A minibinder for an LLM class flavin-dependent oxidoreductase

The target, an LLM class flavin-dependent oxidoreductase from a Dadabacteria bacterium, or possibly one domain of it: MEEEFQVLNVPFEGRTDRTIEYIQLIKNLWENHPSTFKGNYYSFSDVTFYPKPKQKKLPIWMGGNSDHVIERALEHADGWQPIWFSTNELRDKISFLHKIAGEKSINIDDFDISLRNRIQLTAHRGTDDHPPSALIGSKEEIFEKILSYGDLRIKEVVLDFITPNKNETIETMQILSEELIPNL

The starting binder, 70 residues long: MIVDLANYTLPFPVDRELLALLAPADRVFVDDDDDPDGPHLRLRRIDGRWYGTLHYRDEDGNYRRANLAR

Structure prediction before any mutation:
């Protein structure tokens, strides 16, 4: 189970694509003897590289909301994490992801999807003046929104507490722990 | 061990500090967006059920993780 999350600094140029390819190159060096790799930024043939770690599998996840990111994640990564999508928006983007995977004959059995979103418990039922993606509202409204993710094939949801008030956050954590999580 | 690769196609030497960080990691997240720095709830789906972990900093500033009971 992956509870740990690392963000790698990228060079000023070559950004996310180059960083992903470099990590893939390292994985290739670990998994093969000899190693041959041909990418957009790096290429080599018949390289012997030691030492090799015992744990050779290292999932790579990409974040972002655009269709371009989805395509790159399918081609170069093992997972995708969008931010601030509603259930319906995420469903539509997952449908697009499946379409592209099918068109490119990419196996997605082990491809993970995570959603990053926001949460704020309020004393009253939320109003429509909040973004529909955000989990802002009563316990019941938050519960309903989390249950709505259950029809989607996703591995995780990360919910940022958006109130700056420390006491309010602690109270919310207690309520979620005692009343929400046990009923999910 | 250092492996001499064609220098115009691969940075060399290989970053050994990065290798040490990557080797034990459970996953790598590659993105320009920030990781959640503040308190957050992580829900992970396992065999059709949701399991929650709270992430927060305690009063002394130490990072904490608390698994939530079902």
């Amino acid at each position: 189970m992956e509870e740990e999350f690392q963000v790698l600094n990228v060079p000023f140029e070559g950004r996310t694509d180059r960083t992903i390819e470099y990590i893939q190159l390292i994985k290739n060096l670990w998994e093969n003897h000899p190693s041959t790799f041909k990418g957009n930024y790096y290429s080599f043939s018949d390289v012997t590289f030691y030492p090799k770690p015992k744990q050779k599998k290292l999932p790579i996840w990409m974040g972002g909301n655009s269709d371009h990111v989805i395509e790159r994640a399918l081609e170069h990564a093992d997972g995708w994490q969008p931010i601030w999508f509603s259930t319906n928006e995420l469903r539509d983007k997952i449908s697009f992801l499946h379409k592209i995977a099918g068109e490119k004959s990419i196996n997605i059995d082990d491809f993970d999807i995570s959603l990053r979103n926001r949460i704020q418990l309020t004393a009253h039922r939320g109003t429509d003046d909040h973004p529909p993606s955000a989990l802002i509202g009563s316990k019941e409204e938050i519960f309903e929104k989390i249950l709505s993710y259950g029809d989607l094939r996703i591995k995780e949801v990360v919910l940022d507490f958006i109130t700056p008030n420390k006491n309010e956050t602690i109270e919310t954590m207690q309520i979620l722990s005692e009343e929400l999580i046990p009923n999910l | 061990m250092i492996v001499d690769l064609a220098n115009y196609t691969l940075p060399f030497p290989v970053d050994r500090e990065l290798l040490a960080l990557l080797a034990p990691a459970d996953r790598v997240f590659v993105d320009d967006d920030d990781d959640p720095d503040g308190p957050h709830l992580r829900l992970r789906r396992i065999d059709g059920r949701w399991y929650g972990t709270l992430h927060y900093r305690d009063e002394d500033g130490n990072y904490r993780r608390a698994n939530l009971a079902r």

The site has two main parts. Binder strand 2 pairs with the target backbone at Pro59 and Trp61, while the binder's helix covers target Trp30, Phe49 and Leu58. Binder strand 3 runs along target Lys155 to Phe161, near a hydrophobic surface that includes target Ile146 and Met173. All structures and outcomes here are computed predictions, not measurements. Each variant makes swaps in the current lead, initially the starting binder.

The likely effect of swapping proline 24 to threonine, arginine 27 to tyrosine, arginine 44 to histidine and glutamate 59 to glutamine is that binding gets weaker. Both arginines, on strands 2 and 3, form salt bridges with target Glu156, and their replacements offer it only hydrogen bonds. The lost charge pairing is a plausible cause, and the swaps are dropped.

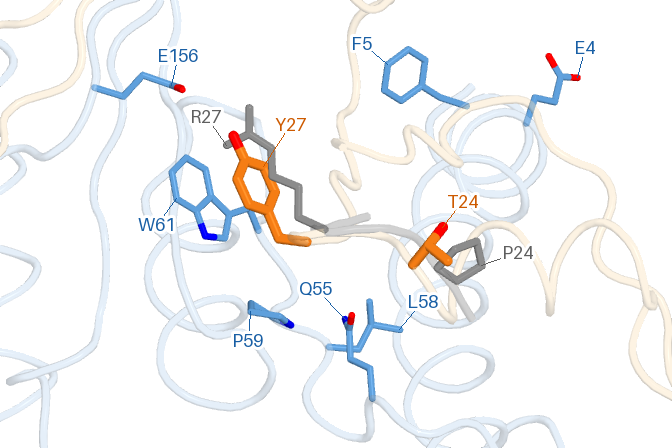
Arginine 27 to tyrosine and proline 24 to threonine, with old side chains gray, new ones orange and target residues, including Gln55, Trp61 and Glu156, blue. Only one of the repeated predictions is pictured each time, with dashes for its possible hydrogen bonds; the text goes by what most predictions agree on, which may be fewer bonds.

The variant with alanine 25 to serine, proline 39 to histidine, arginine 42 to asparagine and tyrosine 56 to tryptophan shows a large predicted loss of affinity. It cannot be placed reliably on the target. In the current lead, binder Pro39 rests on target Phe161 just before strand 3, and binder Arg42 pairs with target Glu156, so both loop rigidity and charge pairing may suffer.

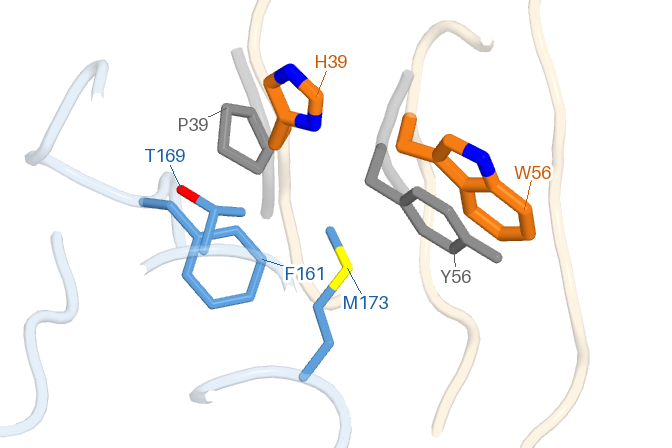
Proline 39 to histidine and tyrosine 56 to tryptophan, with target Phe161, Thr169 and Met173.

Once leucine 10 goes to proline, leucine 21 to alanine, phenylalanine 29 to tyrosine and arginine 65 to tyrosine, the modelled interaction is about as strong as before. On strand 2, binder Tyr29 still lies against target Trp61 and Gln81 and adds a hydrogen bond to target Glu156, while binder Ala21 meets target Leu8. The additions bring no clear benefit, and the current lead stays.

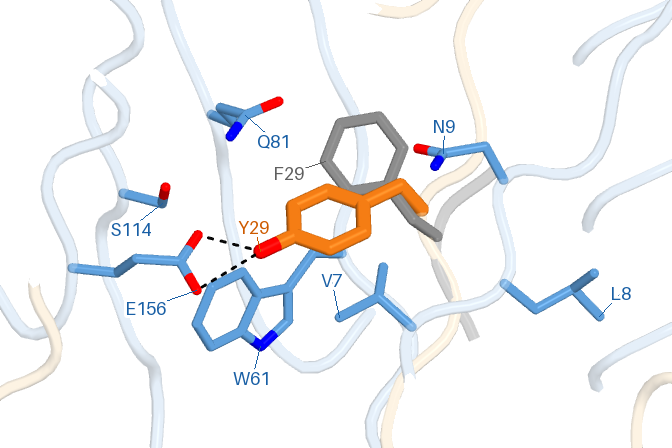
Phenylalanine 29 to tyrosine, with target Trp61, Gln81 and Glu156.

Swapping alanine 25 to asparagine, proline 39 to tyrosine, leucine 43 to alanine and leucine 68 to methionine is expected to make binding much weaker. No dependable complex emerges. Binder Pro39 is again removed, and alanine is probably too short to cover target Ile146 as binder Leu43 does from strand 3.

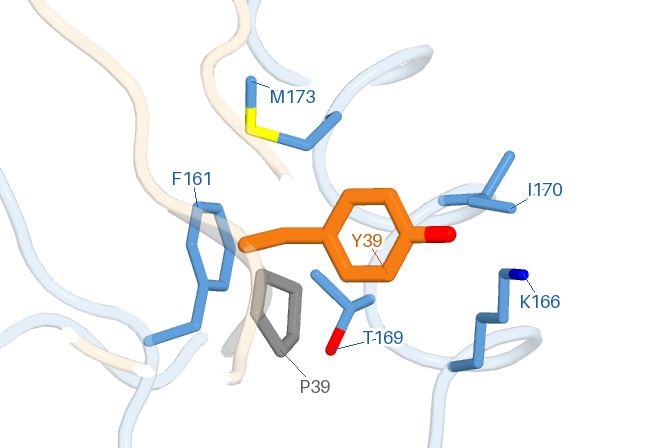
Proline 39 to tyrosine, with target Phe161, Thr169 and Met173.

For leucine 19 to arginine, aspartate 32 to serine, aspartate 34 to methionine and leucine 41 to tyrosine, the prediction is a large loss of affinity. In the helix, binder Leu19 fits against target Ile26, Trp30 and Phe49; arginine retains only the last, and its charge probably suits this nonpolar patch poorly. On strand 3, the bulkier binder Tyr41 trades packing against target Leu159 for Met173 and Leu176, and the binder shifts.

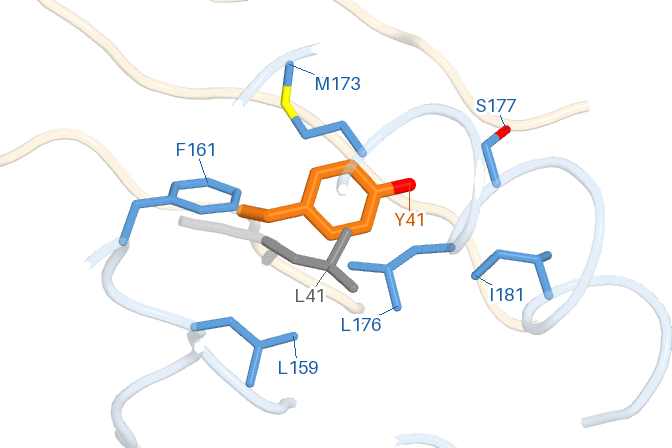
Leucine 41 to tyrosine, with target Leu159, Phe161, Met173 and Leu176.

With leucine 10 changed to valine, leucine 43 to valine and glycine 52 to alanine, the predicted interaction is severely undermined. The binder's position becomes uncertain. Valine may fall short of target Ile146, and a methyl group at binder position 52 may crowd strand 4 near target Ile181, but neither idea is tested alone.

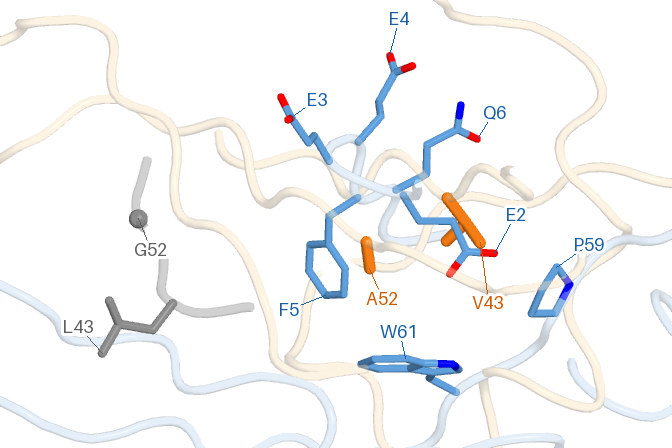
Leucine 43 to valine and glycine 52 to alanine, laid onto the earlier design's pose, with target Phe5, Pro59 and Trp61.

The expected effect of valine 28 to proline, proline 39 to leucine and histidine 40 to aspartate is far weaker binding. There is no trustworthy structure to inspect. Binder Val28 normally makes backbone hydrogen bonds with target Pro59 and Trp61, and proline, lacking an amide hydrogen, would likely disrupt that pairing. The other swaps may unsettle the entry to strand 3, beside target Phe161 and Val158.

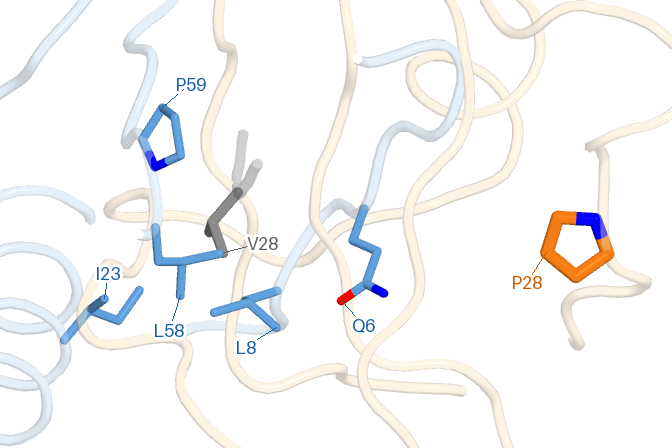
Valine 28 to proline, laid onto the earlier design's pose, with target Leu8, Leu58 and Pro59.

The variant carrying methionine 1 to leucine, arginine 42 to lysine and leucine 43 to isoleucine loses predicted affinity. Binder Ile43 still reaches target Ile146, but binder Lys42 lies against target Glu156 without the former salt bridge, and the binder moves. Keeping the charge may not be enough without arginine's reach and geometry.

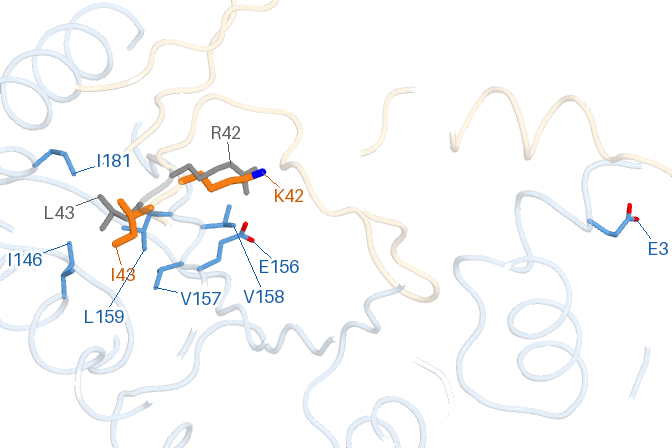
Leucine 43 to isoleucine and arginine 42 to lysine, with target Ile146, Glu156 and Val157.

When threonine 9 goes to valine, leucine 22 to isoleucine, leucine 41 to alanine and leucine 54 to glutamate, the computed interaction is greatly weakened. No convincing bound arrangement is found. Binder Leu41 and Leu54, on strands 3 and 4, both cover target Phe161 in the current lead, so shrinking one and charging the other plausibly breaks up a hydrophobic cluster.

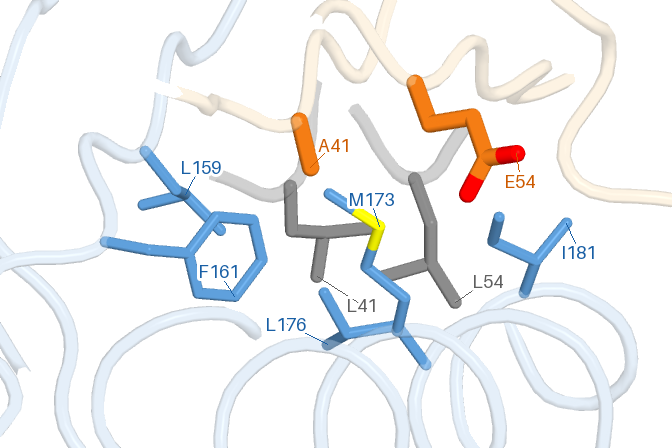
Leucine 41 to alanine and leucine 54 to glutamate, with target Leu159, Phe161 and Met173.

Swapping aspartate 26 to asparagine, glutamate 59 to asparagine and arginine 70 to tryptophan is predicted to weaken binding sharply. Binder Asn26 leaves target Glu2, and the binder's terminal Trp70 leans on target Ile181 and Leu184, whose backbone the arginine hydrogen-bonded. The binder also repositions, and its Arg27 loses the salt bridge to target Glu156. These polar losses may outweigh the new packing.

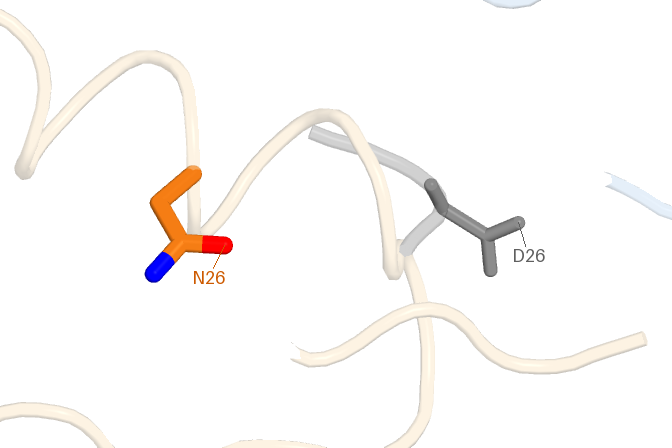
Aspartate 26 to asparagine, with the old binder laid onto the new pose and no target residue close enough to draw.

Combining glutamate 59 to phenylalanine, leucine 68 to methionine and arginine 70 to asparagine gives a loss in predicted affinity. In the binder's loops, Phe59 gains target Ile170 and Met68 gains target Leu176, but Asn70 only grazes the target's end. Again, added hydrophobic contact may fail to repay the arginine's lost hydrogen bonds.

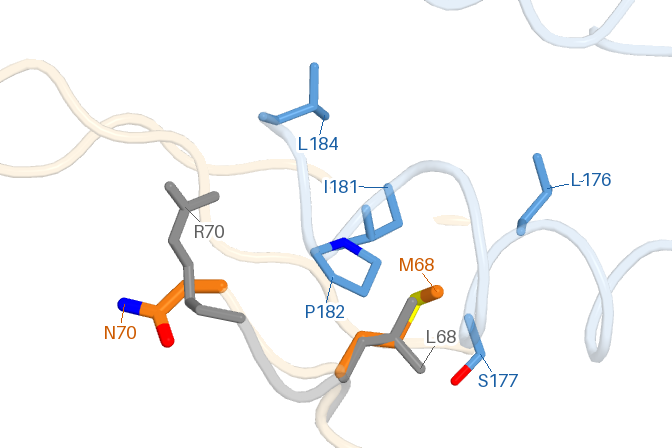
Leucine 68 to methionine and arginine 70 to asparagine, with target Leu176, Ile181 and Leu184.

Once glutamate 59 is swapped to histidine, the predicted interaction is essentially preserved. Either side chain only brushes target Lys166, which suggests that this loop position contributes little. The starting binder remains the current lead.

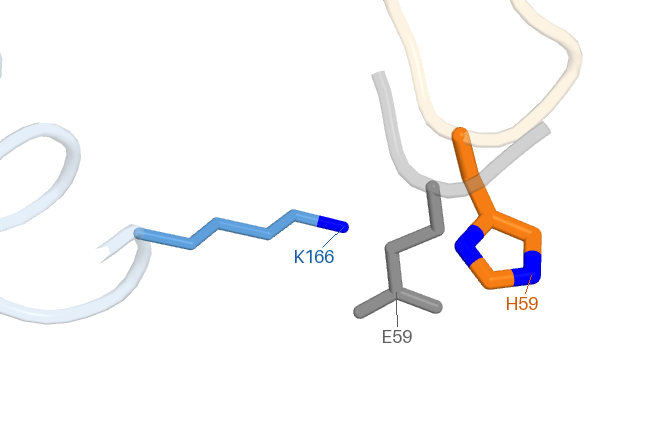
Glutamate 59 to histidine, with target Lys166.

The predicted effect of phenylalanine 29 to leucine, aspartate 31 to alanine and leucine 54 to tyrosine is that binding gets stronger. Binder Leu29 and Ala31 keep the old packing and add backbone hydrogen bonds to the target's Leu8 to Val10 stretch. Binder Tyr54 holds target Phe161 and Met173 and extends to Thr169. Smaller side chains may help strand 2 settle, though no swap is isolated. All three enter the current lead.

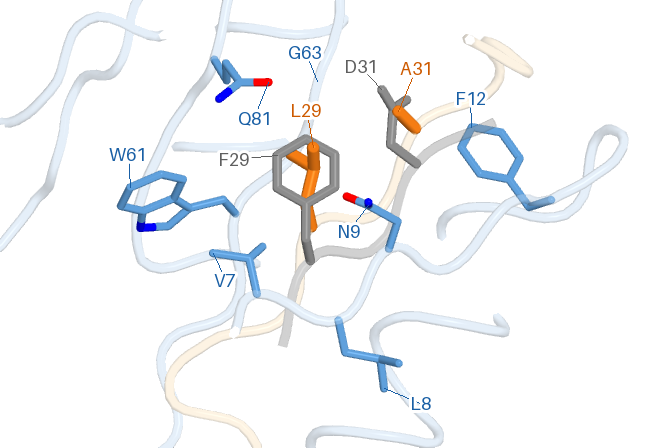
Phenylalanine 29 to leucine and aspartate 31 to alanine, with target Leu8, Trp61, Gly63 and Gln81.

The variant with tyrosine 54 to leucine, arginine 65 to glutamate and asparagine 67 to aspartate roughly matches the current lead in predicted affinity. Binder Leu54 gives up target Thr169, and the swapped strand 5 residues release the target's N-terminal segment. These contacts appear dispensable, although a new salt bridge from binder Asp35 to target Arg116 may compensate. The swaps are not kept.

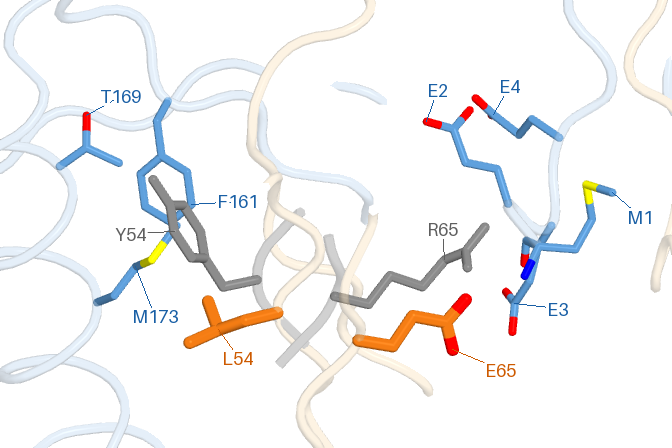
Tyrosine 54 to leucine and arginine 65 to glutamate, with target Glu4, Phe161, Thr169 and Met173.

With arginine 45 changed to asparagine, the modelled interaction is undermined. Both residues, on strand 3, lie against target Lys155 and bond to its backbone, so local contacts do not explain the result. The binder shifts, exchanging contacts elsewhere, and the current lead stands.

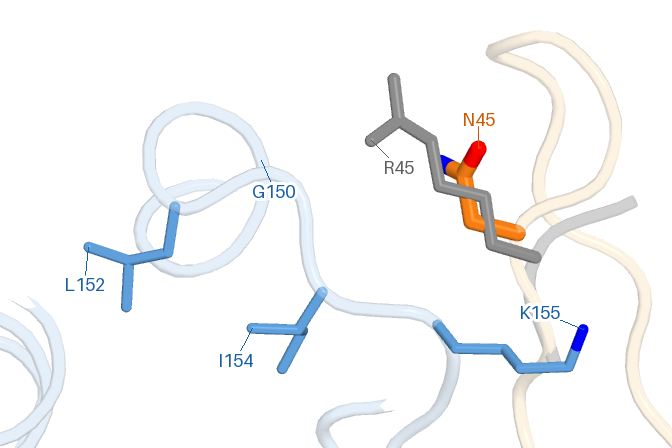
Arginine 45 to asparagine, with target Gly150 and Lys155.

Swapping aspartate 4 to histidine, valine 30 to isoleucine, glycine 38 to isoleucine and arginine 45 to asparagine is expected to make binding stronger. Binder Ile30 preserves the strand pairing and the contact with target Ile20. Binder Ile38 reaches target Asp160 from a loop position that had no steady partner, and binder Asp34 gains a salt bridge with target Arg116. Since the swap at 45 is unfavorable alone, the benefit probably comes from among the others. All four are carried forward.

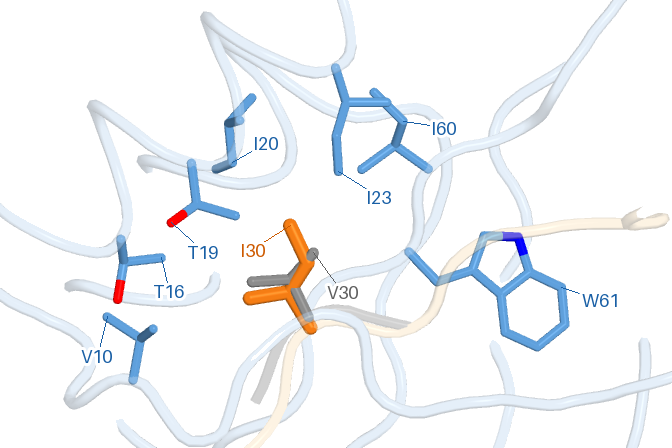
Valine 30 to isoleucine, with target Ile20, Ile23, Ile60 and Trp61.

The variant with valine 14 to leucine shows a gain in predicted affinity. Binder Val14, in the loop before the helix, only skims target Tyr22, whereas leucine nestles among target Phe5, Leu29, Phe44 and Val47. The longer side chain appears to anchor the loop in this hydrophobic pocket, and as the binder shifts, its Pro13 meets target Tyr22 and Leu25. This variant becomes the current lead.

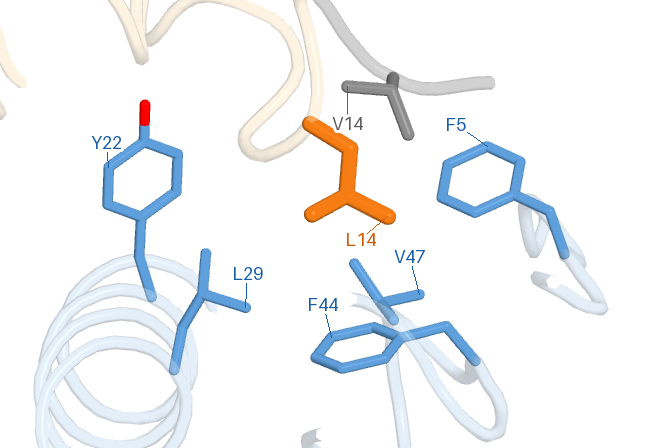
Valine 14 to leucine, with target Phe5, Leu29, Phe44 and Val47.

Once leucine 18 goes to isoleucine, arginine 44 to tyrosine, leucine 68 to methionine and arginine 70 to tyrosine, the predicted interaction is badly undermined. The variant has no reliable placement. Of these binder residues, only Leu68 is firmly engaged in the current lead, against target Met173 and Leu176, so the contacts do not readily account for so large a loss.

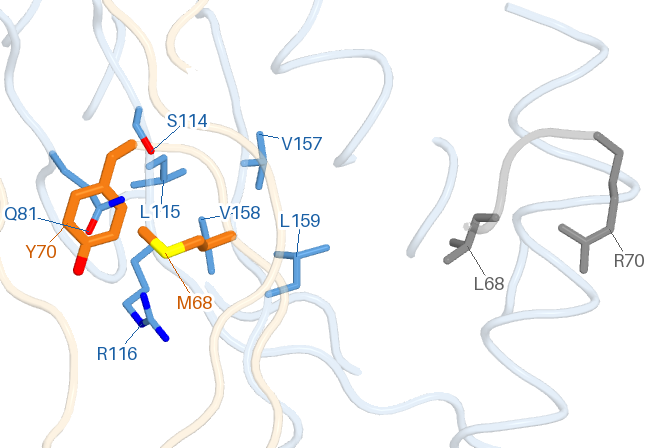
Leucine 68 to methionine and arginine 70 to tyrosine, laid onto the earlier design's pose, with target Gln81, Arg116 and Val158.

The best design overall is the variant that introduces leucine 14, and it is predicted to bind far better than the starting binder. It also carries His4, Leu29, Ile30, Ala31, Ile38, Asn45 and Tyr54, and its interface is modelled with confidence.

Its sequence: MIVHLANYTLPFPLDRELLALLAPADRVLIADDDDPDIPHLRLRNIDGRWYGTYHYRDEDGNYRRANLAR

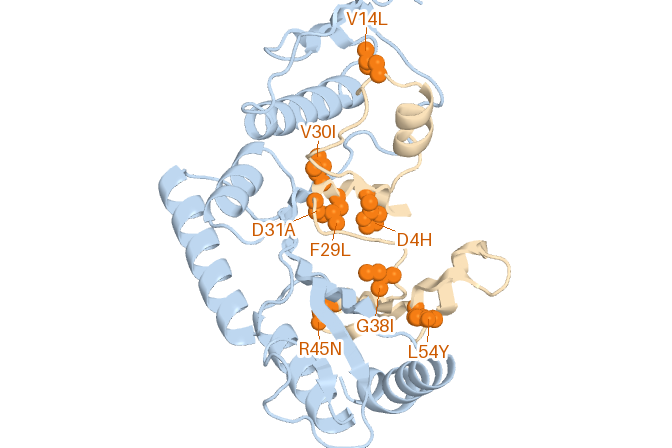
The whole final complex, with the target pale blue, the binder pale orange and side chains that differ from the start as orange spheres.

The predictions favor a binder that pairs backbone to backbone with two target segments, Pro59 to Gly63 and Lys155 to Phe161, and lines those pairings with nonpolar side chains. On the binder, that means valine at 28, leucine at 29, isoleucine at 30, alanine at 31 and leucines at 41 and 43, with proline at 39 and either tyrosine or leucine at 54. They favor binder arginines at 27 and 42 for target Glu156, and aspartate at 34 for target Arg116. Binder leucines at 19 and 22 cover target Trp30, and leucine at 14, the only gain traced to a single swap, fills the pocket around target Leu29 and Phe44.

The warnings come mostly from combined swaps and are less certain. The predictions disfavor proline within a paired strand, charge at binder positions 19 or 54, smaller side chains at 41 or 43, and replacement of binder Pro39, Arg70 or the arginines facing target Glu156. Extra contacts alone do not ensure better predicted binding, particularly when they cost a salt bridge or a hydrogen bond.